Redesigning a nanobody against an ArsR-type helix-turn-helix domain

The target was an HTH arsR-type domain-containing protein from Methanosarcinales; the sequence shown may be one domain of it. Proteins of this family are typically DNA-binding transcription regulators.

Target sequence: MCESETIEMILKNLTEMNEKLDKLIQLKTDINEKSNSEKVSLDVMTLISLPDHLRTTAATLFELGTATADSVAEVTQKERAVESNYLNQLVRMGHVRKQRTGRKVYFSIREN

The binder was a nanobody, a single antibody domain that usually grips its target through three loops, CDR1, CDR2 and CDR3, held on a framework. Residues are numbered sequentially along each chain.

Starting design: EVQLVESGGGLVQAGGSLRLSCVASGIGSNSYRRAWYRQPPGNERDWVATIGILRIYYADSVKGRFTVSRDNAKNTLYLQMNSLEPEDTATYYCWDDPNMIWGQGTLVTVSS

Predicted complex (target, then binder):
């Protein structure tokens, strides 16, 4: 599957999710969780601008939500060290945050 | 606030099966991304599986043996565990990523 096809699939699914969320908000008074959509959103323009190797890592992290480099590597089928390097590059670029919990380092898409 | 309650744990012999449930309740409990983690005795929590936006993802150690499913009408996440091994012994936790909430856990013990 080429990169543009993957991005189009992500865009379609995000659009469908937004429509479902809008309907739920209309039907229930407490559905509107302030800033929750910001916590889970991944800017498509950011994805397009990333080098190919970083894009795959970012998309995987978006799907997992909060994850260690090990978990990302299991999904991408690359070495842990490779994904750790990519995740830390994304942190330096301002797209991903990391936080230590116990002996493990967890990564997530940075909130705006 | 969102609450998660896991159930279905117990003692089972190696090769056996168990099905775990995670019932979500409370305002905002209709989150789309959920995960199973497990904490073996004396160790930190490890990722097991995630229902993402696009796909369901599994840790390599459980692929082919564990299946995650979801009943949105009941706000319930399931983990079907087959071909259980002693290494699967752990407290299993449900994780709701958008609200960053853990359940209380349900203990699974697999005897040899």

All structures and binding verdicts here were computed; none was measured in the laboratory.

In the starting model, CDR2 lay along the target's F62, E63 and L64. I53 packed on F62, Y57 reached E63, L64 and V75, and the backbones of I53, L54 and R55 hydrogen-bonded to E63. From CDR1, Y32 packed on V40, while the side chain of R33 hydrogen-bonded to the backbone of F62 and E63. In CDR3, D97 met G65 and T66. The framework joined in too: E44 bonded to the backbone of R103, D46 formed a salt bridge with K104, and W47 packed on L64 and S71. This was the first working design.

1. Trial 1 made the mutation R33I in CDR1. It underperformed the working design in silico, so the working design stayed. R33 had packed on the target's G65 and hydrogen-bonded to the backbone of F62 and E63; I33 held no steady contact. The pose shifted, and neighbouring R34 picked up a bond to the backbone of E63, while D97 lost its bond to the backbone of T66. Isoleucine's side chain cannot hydrogen-bond, which probably contributed.

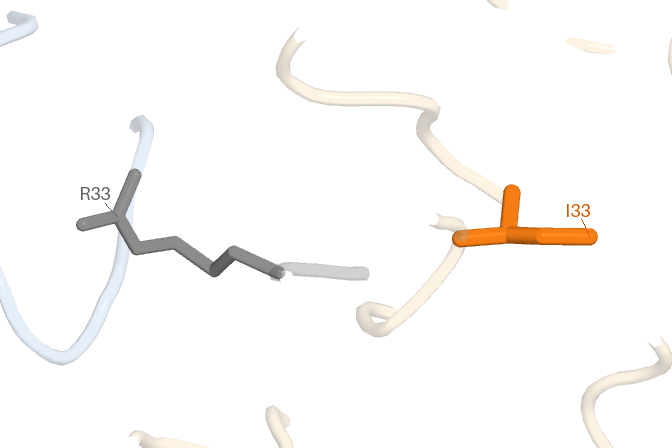
Close-up of R33I, with the old side chain in gray and the new one in orange; no target residue is close enough to be drawn. The close-ups each come from a single predicted structure, whose polar contacts are dashed; only those that persist from model to model count as bonds in the text.

2. Trial 2 paired N30V with R33I, both in CDR1. The pair was predicted to be damaging and was not kept. Residue 30 had no steady target contact before or after, whereas residue 33 again lost its hold on F62, E63 and G65. The pose moved, and D97 lost its contacts with G65 and T66. New contacts from R34 to E63, R45 to Y106 and M100 to R97 did not make up the difference. Swapping arginine for a nonpolar side chain is again a likely factor, but the pair does not separate the two mutations.

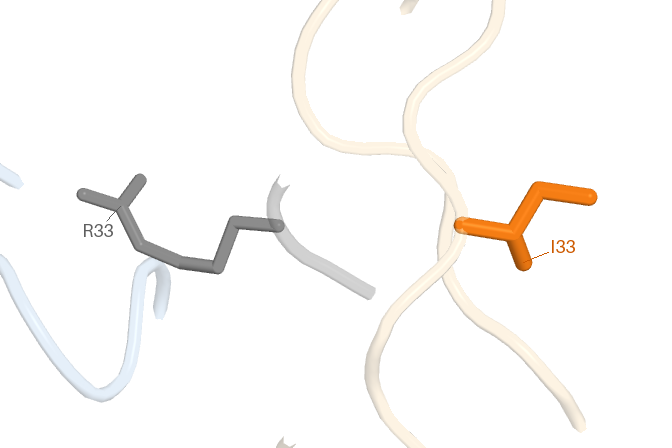
Close-up of R33I from the N30V, R33I pair; no target residue is close enough to be drawn.

3. Trial 3 combined G28L in CDR1 with G52L in CDR2. In silico, the variant fell far behind the working design, which was retained. G28 had made no steady contact, and G52 only grazed the target's E63. The model no longer placed the binder with confidence, so there were no new contacts to interpret. Leucine is much bulkier than glycine and may have crowded one or both sites; which one mattered is unknown.

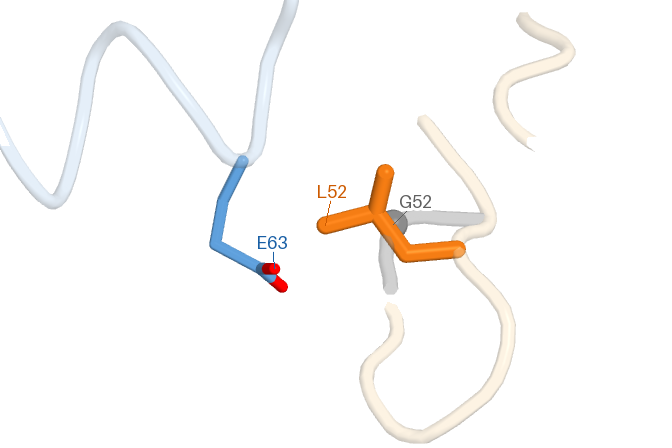
Close-up of G52L beside the target's E63.

4. Trial 4 joined Y32L to R33I in CDR1. The double mutant was predicted to be tolerated, performing about level with the working design, which was left unchanged. L32 lost the tyrosine's packing on V40, and I33 lost the arginine's contacts with F62, E63 and G65. In the shifted pose, R34 bonded to the backbone of E63, W47 packed on V75 and W95 packed on T66, though D97 lost its bond to the backbone of T66. The new contacts may have offset the losses, but they do not show why this pair fared better than R33I alone.

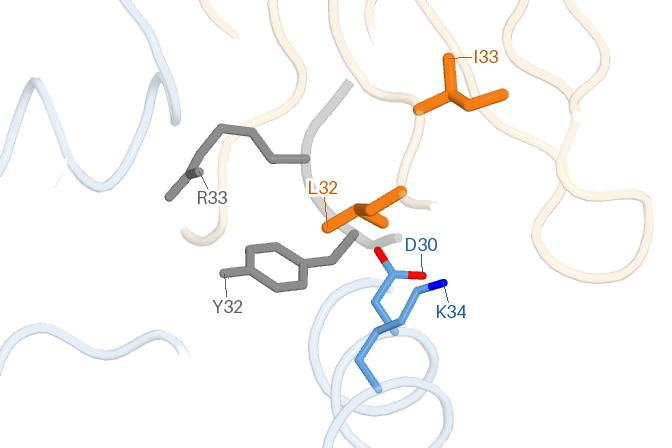
Close-up of Y32L and R33I, with the target's D30 and K34.

5. Trial 5 tested Y57H in CDR2. It was predicted to be damaging, and the tyrosine was kept. Y57 had hydrogen-bonded to E63 and packed on E63, L64 and V75. H57 kept the bond and the packing on L64 and V75 but no longer packed on E63; meanwhile W47 gained contact with E74. Histidine is aromatic but smaller than tyrosine, so it may have filled this patch less well.

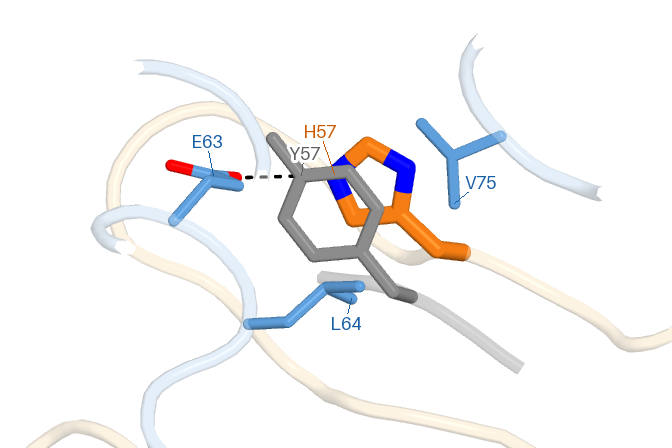
Close-up of Y57H, with the target's E63, L64 and V75.

6. Trial 6 placed threonine at the same position, Y57T. This mutation underperformed by a wide margin in silico and was dropped. The tyrosine's contacts with E63, L64 and V75 could not be compared with new ones, because the model gave no trustworthy placement. Threonine can hydrogen-bond but has no aromatic ring, and losing that broad surface is a plausible reason.

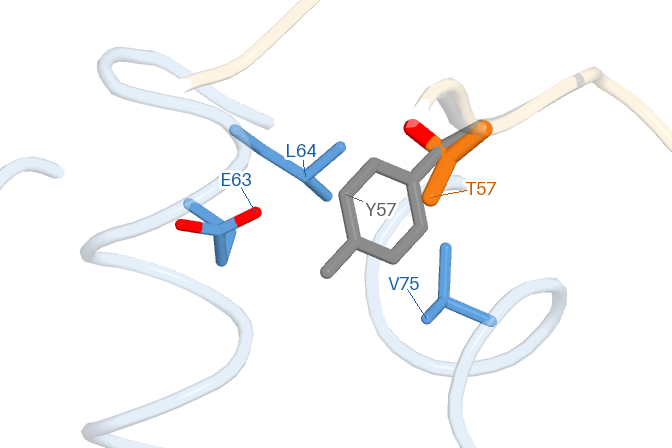
Close-up of Y57T, with the target's E63, L64 and V75.

7. Trial 7 made the small change I53V in CDR2. It was predicted to be tolerated, with no clear gain or loss, so I53 remained. Both residues packed on F62 and made a backbone hydrogen bond to E63. Valine is only slightly smaller than isoleucine and equally nonpolar, which fits the level result.

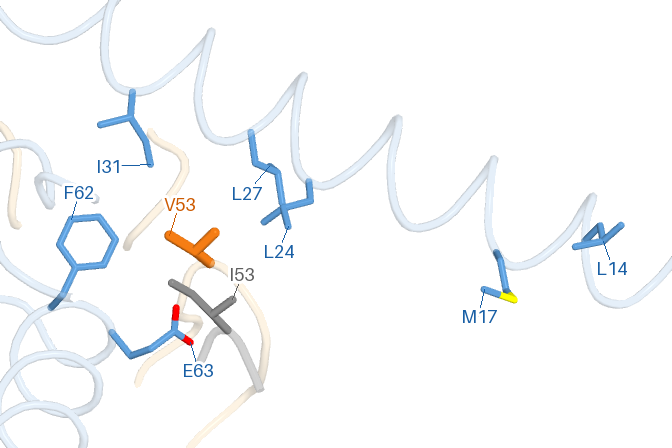
Close-up of I53V, with the target's F62 and E63 and nearby residues including L27 and I31.

8. Trial 8 brought together R55G in CDR2 and D97N in CDR3. The pair outperformed the working design in silico and became the new working design. G55 preserved the backbone hydrogen bond that R55 had made to E63. N97 still packed on G65, and its side chain bonded to the backbone of L64 and T66. The pose also shifted, bringing S31 and R33 against the target's E38. Asparagine removes aspartate's negative charge while remaining able to hydrogen-bond, which may have helped, but the two mutations were not tested apart.

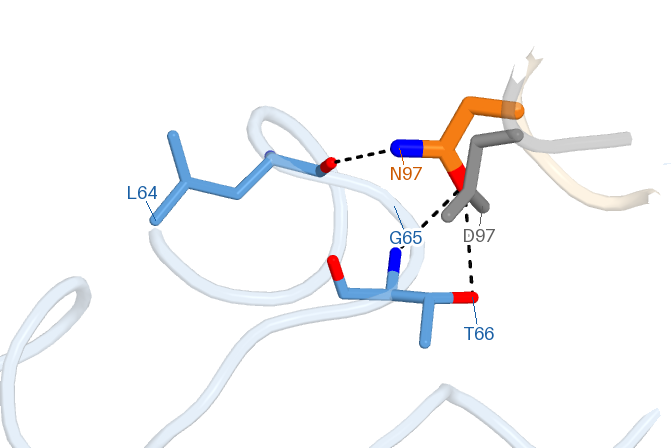
Close-up of D97N, with the target's L64, G65 and T66.

9. Trial 9 continued in CDR3 with N97S. It was predicted to be tolerated, about equal to the working design, and N97 was retained. S97 kept side-chain bonds to the backbone of L64 and T66 and added a backbone bond to T66, but lost the packing on G65. Elsewhere, M100 gained contact with Q99, while E44 and W47 lost packing on K104 and L64. Serine is smaller but still polar, consistent with bonding that largely survived.

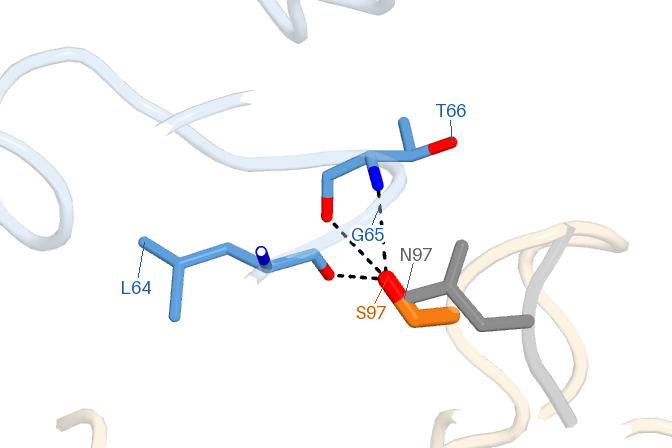
Close-up of N97S, with the target's L64, G65 and T66.

10. Trial 10 returned to CDR1 with R33K. The lysine was predicted to be damaging, and the arginine stayed. In the working design, R33 formed a salt bridge with E38, packed on it, and bonded to the backbone of F62; its own backbone also bonded to E38. K33 kept only the bond to F62. The pose shifted, and contacts from S31 to E38, E44 to K104 and I53 to K34 disappeared. Lysine has the same charge but fewer hydrogen-bonding groups, so it may have been a poorer match here.

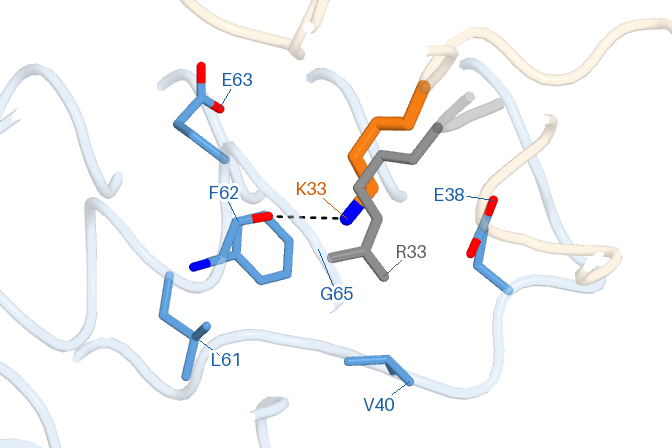
Close-up of R33K, with the target's E38, F62, E63 and G65 among the residues drawn.

11. Trial 11 examined G55S in CDR2. It underperformed in silico, and G55 was kept. S55 retained the backbone hydrogen bond to E63, but R33 stopped packing on E38 and L54 on L27. Serine adds a side chain that glycine lacks, yet it made no contact of its own, and the contacts only partly explain the result.

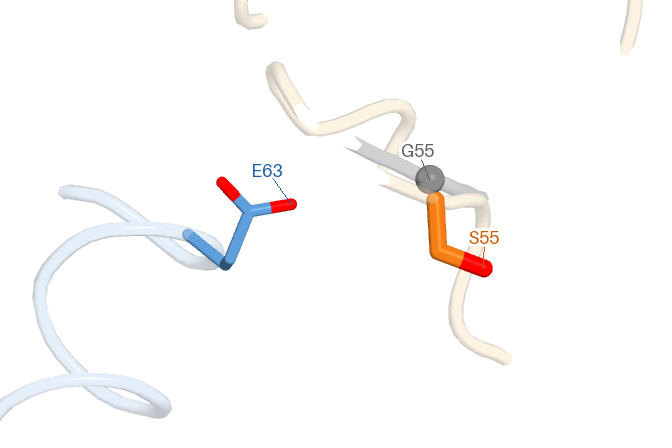
Close-up of G55S beside the target's E63.

12. Trial 12 introduced M100R in CDR3. It was predicted to be advantageous and joined the working design. M100 had packed on the target's T66; R100 hydrogen-bonded to T66 instead, despite sitting near the like-charged R97. R33 gained packing on F62, Y37 bonded to the backbone of T66, and E44 packed on G102. E44 lost K104, and D60 lost a bond to Q77. Arginine's ability to hydrogen-bond with polar T66 may have outweighed the nearby positive charge.

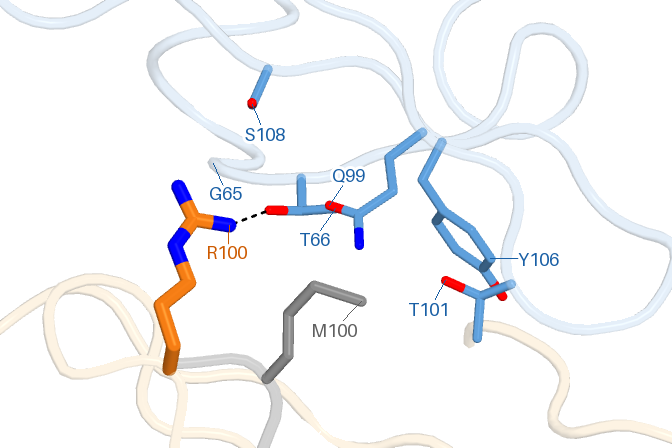
Close-up of M100R, with the target's G65, T66, Q99 and T101 among the residues drawn.

13. Trial 13 coupled L54P with A59N, both in CDR2. The pair was predicted to be strongly damaging and was rejected. L54 had packed on L27, I31 and E63 and made a backbone hydrogen bond to E63, while A59 only brushed E74. No reliable placement emerged for the variant. Proline restricts the backbone and may have disturbed this loop, but A59N cannot be excluded as a cause.

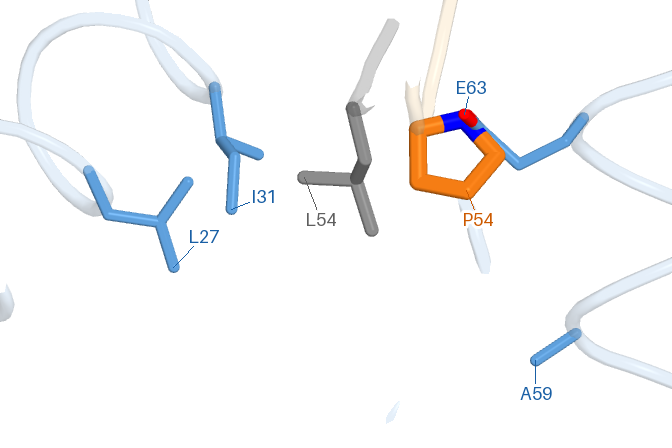
Close-up of L54P, with the target's L27, I31 and E63.

14. Trial 14 changed CDR3 with P98R. In silico it ran level with the working design, so P98 was kept. The proline had packed on E38; R98 also packed on E38, added K39, and bonded to the backbone of S37. L54 lost its packing on L27. Attraction to E38 may have been offset by repulsion from K39, which is positively charged like arginine.

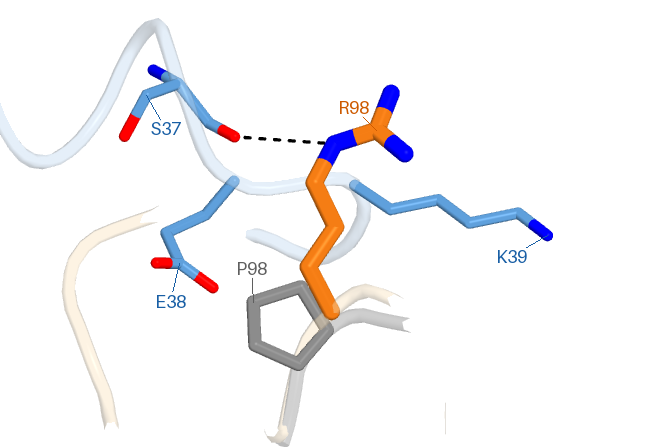
Close-up of P98R, with the target's S37, E38 and K39.

15. Trial 15 altered two neighbours in CDR2, I53L and L54A. Together they were predicted to be tolerated, and the working design did not change. L53 still packed on K34 and F62, exchanged I31 for S35, and kept its backbone bond to E63 but not the one to K34. A54 lost the leucine's packing on L27, I31 and E63 but kept its backbone bond to E63. N97 gained a bond to T66. Leucine's similarity to isoleucine may have helped preserve the site.

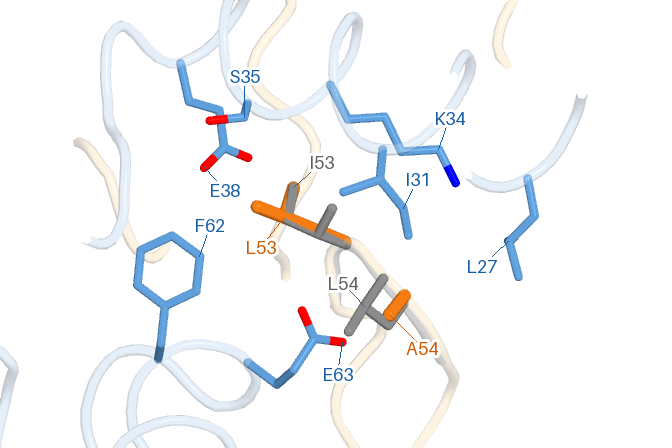
Close-up of I53L and L54A, with the target's L27, I31, K34, F62 and E63 among the residues drawn.

16. Trial 16 replaced two tyrosines, with Y32L in CDR1 and Y57L in CDR2. The double mutant fell far short of the working design in silico and was discarded. Y32 had packed on K34 and E38 and made a backbone bond to E38; Y57 had held E63, L64 and V75. The variant had no dependable modelled placement. Leucine has neither an aromatic ring nor a hydroxyl group, a likely handicap, though the two losses cannot be separated.

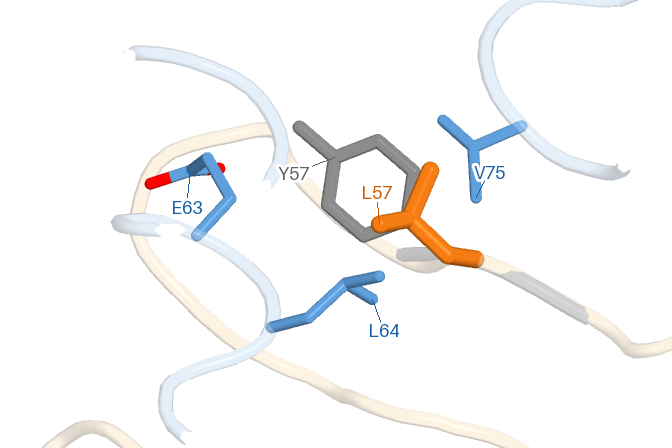
Close-up of Y57L, with the target's E63, L64 and V75.

17. Trial 17 tried P98S in CDR3. The change was predicted to be tolerated, with no advantage, and P98 stayed. S98 exchanged packing on E38 for a hydrogen bond to it, and also packed on K39. Nearby, R100 gained a salt bridge with E111. Serine's small polar side chain appears to have suited this charged surface about as well as proline did.

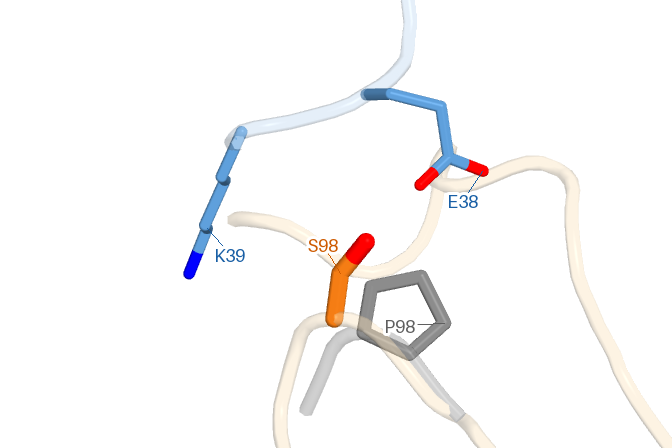
Close-up of P98S, with the target's E38 and K39.

18. Trial 18 combined R33K in CDR1 with L54F in CDR2. The pair was predicted to be damaging and was not adopted. K33 kept its bond to the backbone of F62 and packed on E63, but lost the arginine's contacts with E38. F54 kept its backbone bond to E63 and moved its packing from L27 and I31 to K20, K23 and L24. In the shifted pose, Y32 exchanged K34 for L27, and P98 left E38. The lost salt bridge with E38 is a plausible cause, but the share due to L54F is unknown.

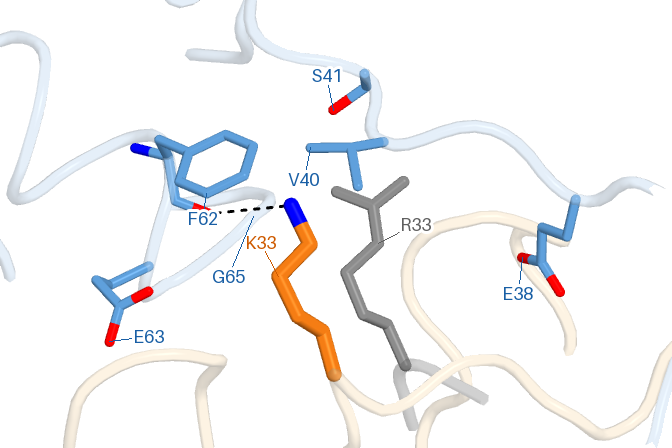
Close-up of R33K, with the target's E38, F62, E63 and G65 among the residues drawn.

The overall best was the working design from trial 12, carrying R55G, D97N and M100R. It was predicted to be far better than the starting design, with moderate confidence in its modelled interface.

Final design: EVQLVESGGGLVQAGGSLRLSCVASGIGSNSYRRAWYRQPPGNERDWVATIGILGIYYADSVKGRFTVSRDNAKNTLYLQMNSLEPEDTATYYCWDNPNRIWGQGTLVTVSS

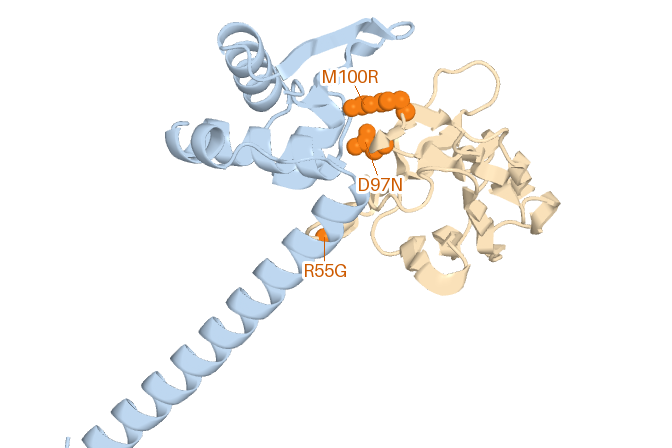
The whole final complex, with the target in pale blue, the binder in pale orange and the side chains that differ from the start as orange spheres.

What does this target want from a binder? At position 57, the predictions favor tyrosine, which spans E63, L64 and V75; histidine was worse and threonine far worse. At 33, they favor arginine, able to pair with E38 and reach the backbone of F62. Lysine and isoleucine each did worse alone, although isoleucine was tolerated alongside Y32L.

Position 53 needs a medium-sized nonpolar side chain against F62: valine was tolerated, as was leucine when paired with L54A. At 54, the backbone bond to E63 persisted in every variant with a readable pose, and losing the leucine's packing was tolerated in that same pair. Proline there is a risk, though it was tested only with A59N. Glycine is preferred over serine at 55.

In CDR3, small polar residues suit 97, near L64, G65 and T66, and arginine is favored over methionine at 100, beside T66. Position 98 is permissive: proline, arginine and serine came out level. The benefit of R55G and D97N remains shared between them. Leucines at 28 and 52 together are best avoided, as is losing both Y32 and Y57. The framework contacts of E44, R45, D46 and W47 recur in the model, but those positions were never mutated, so their importance remains untested.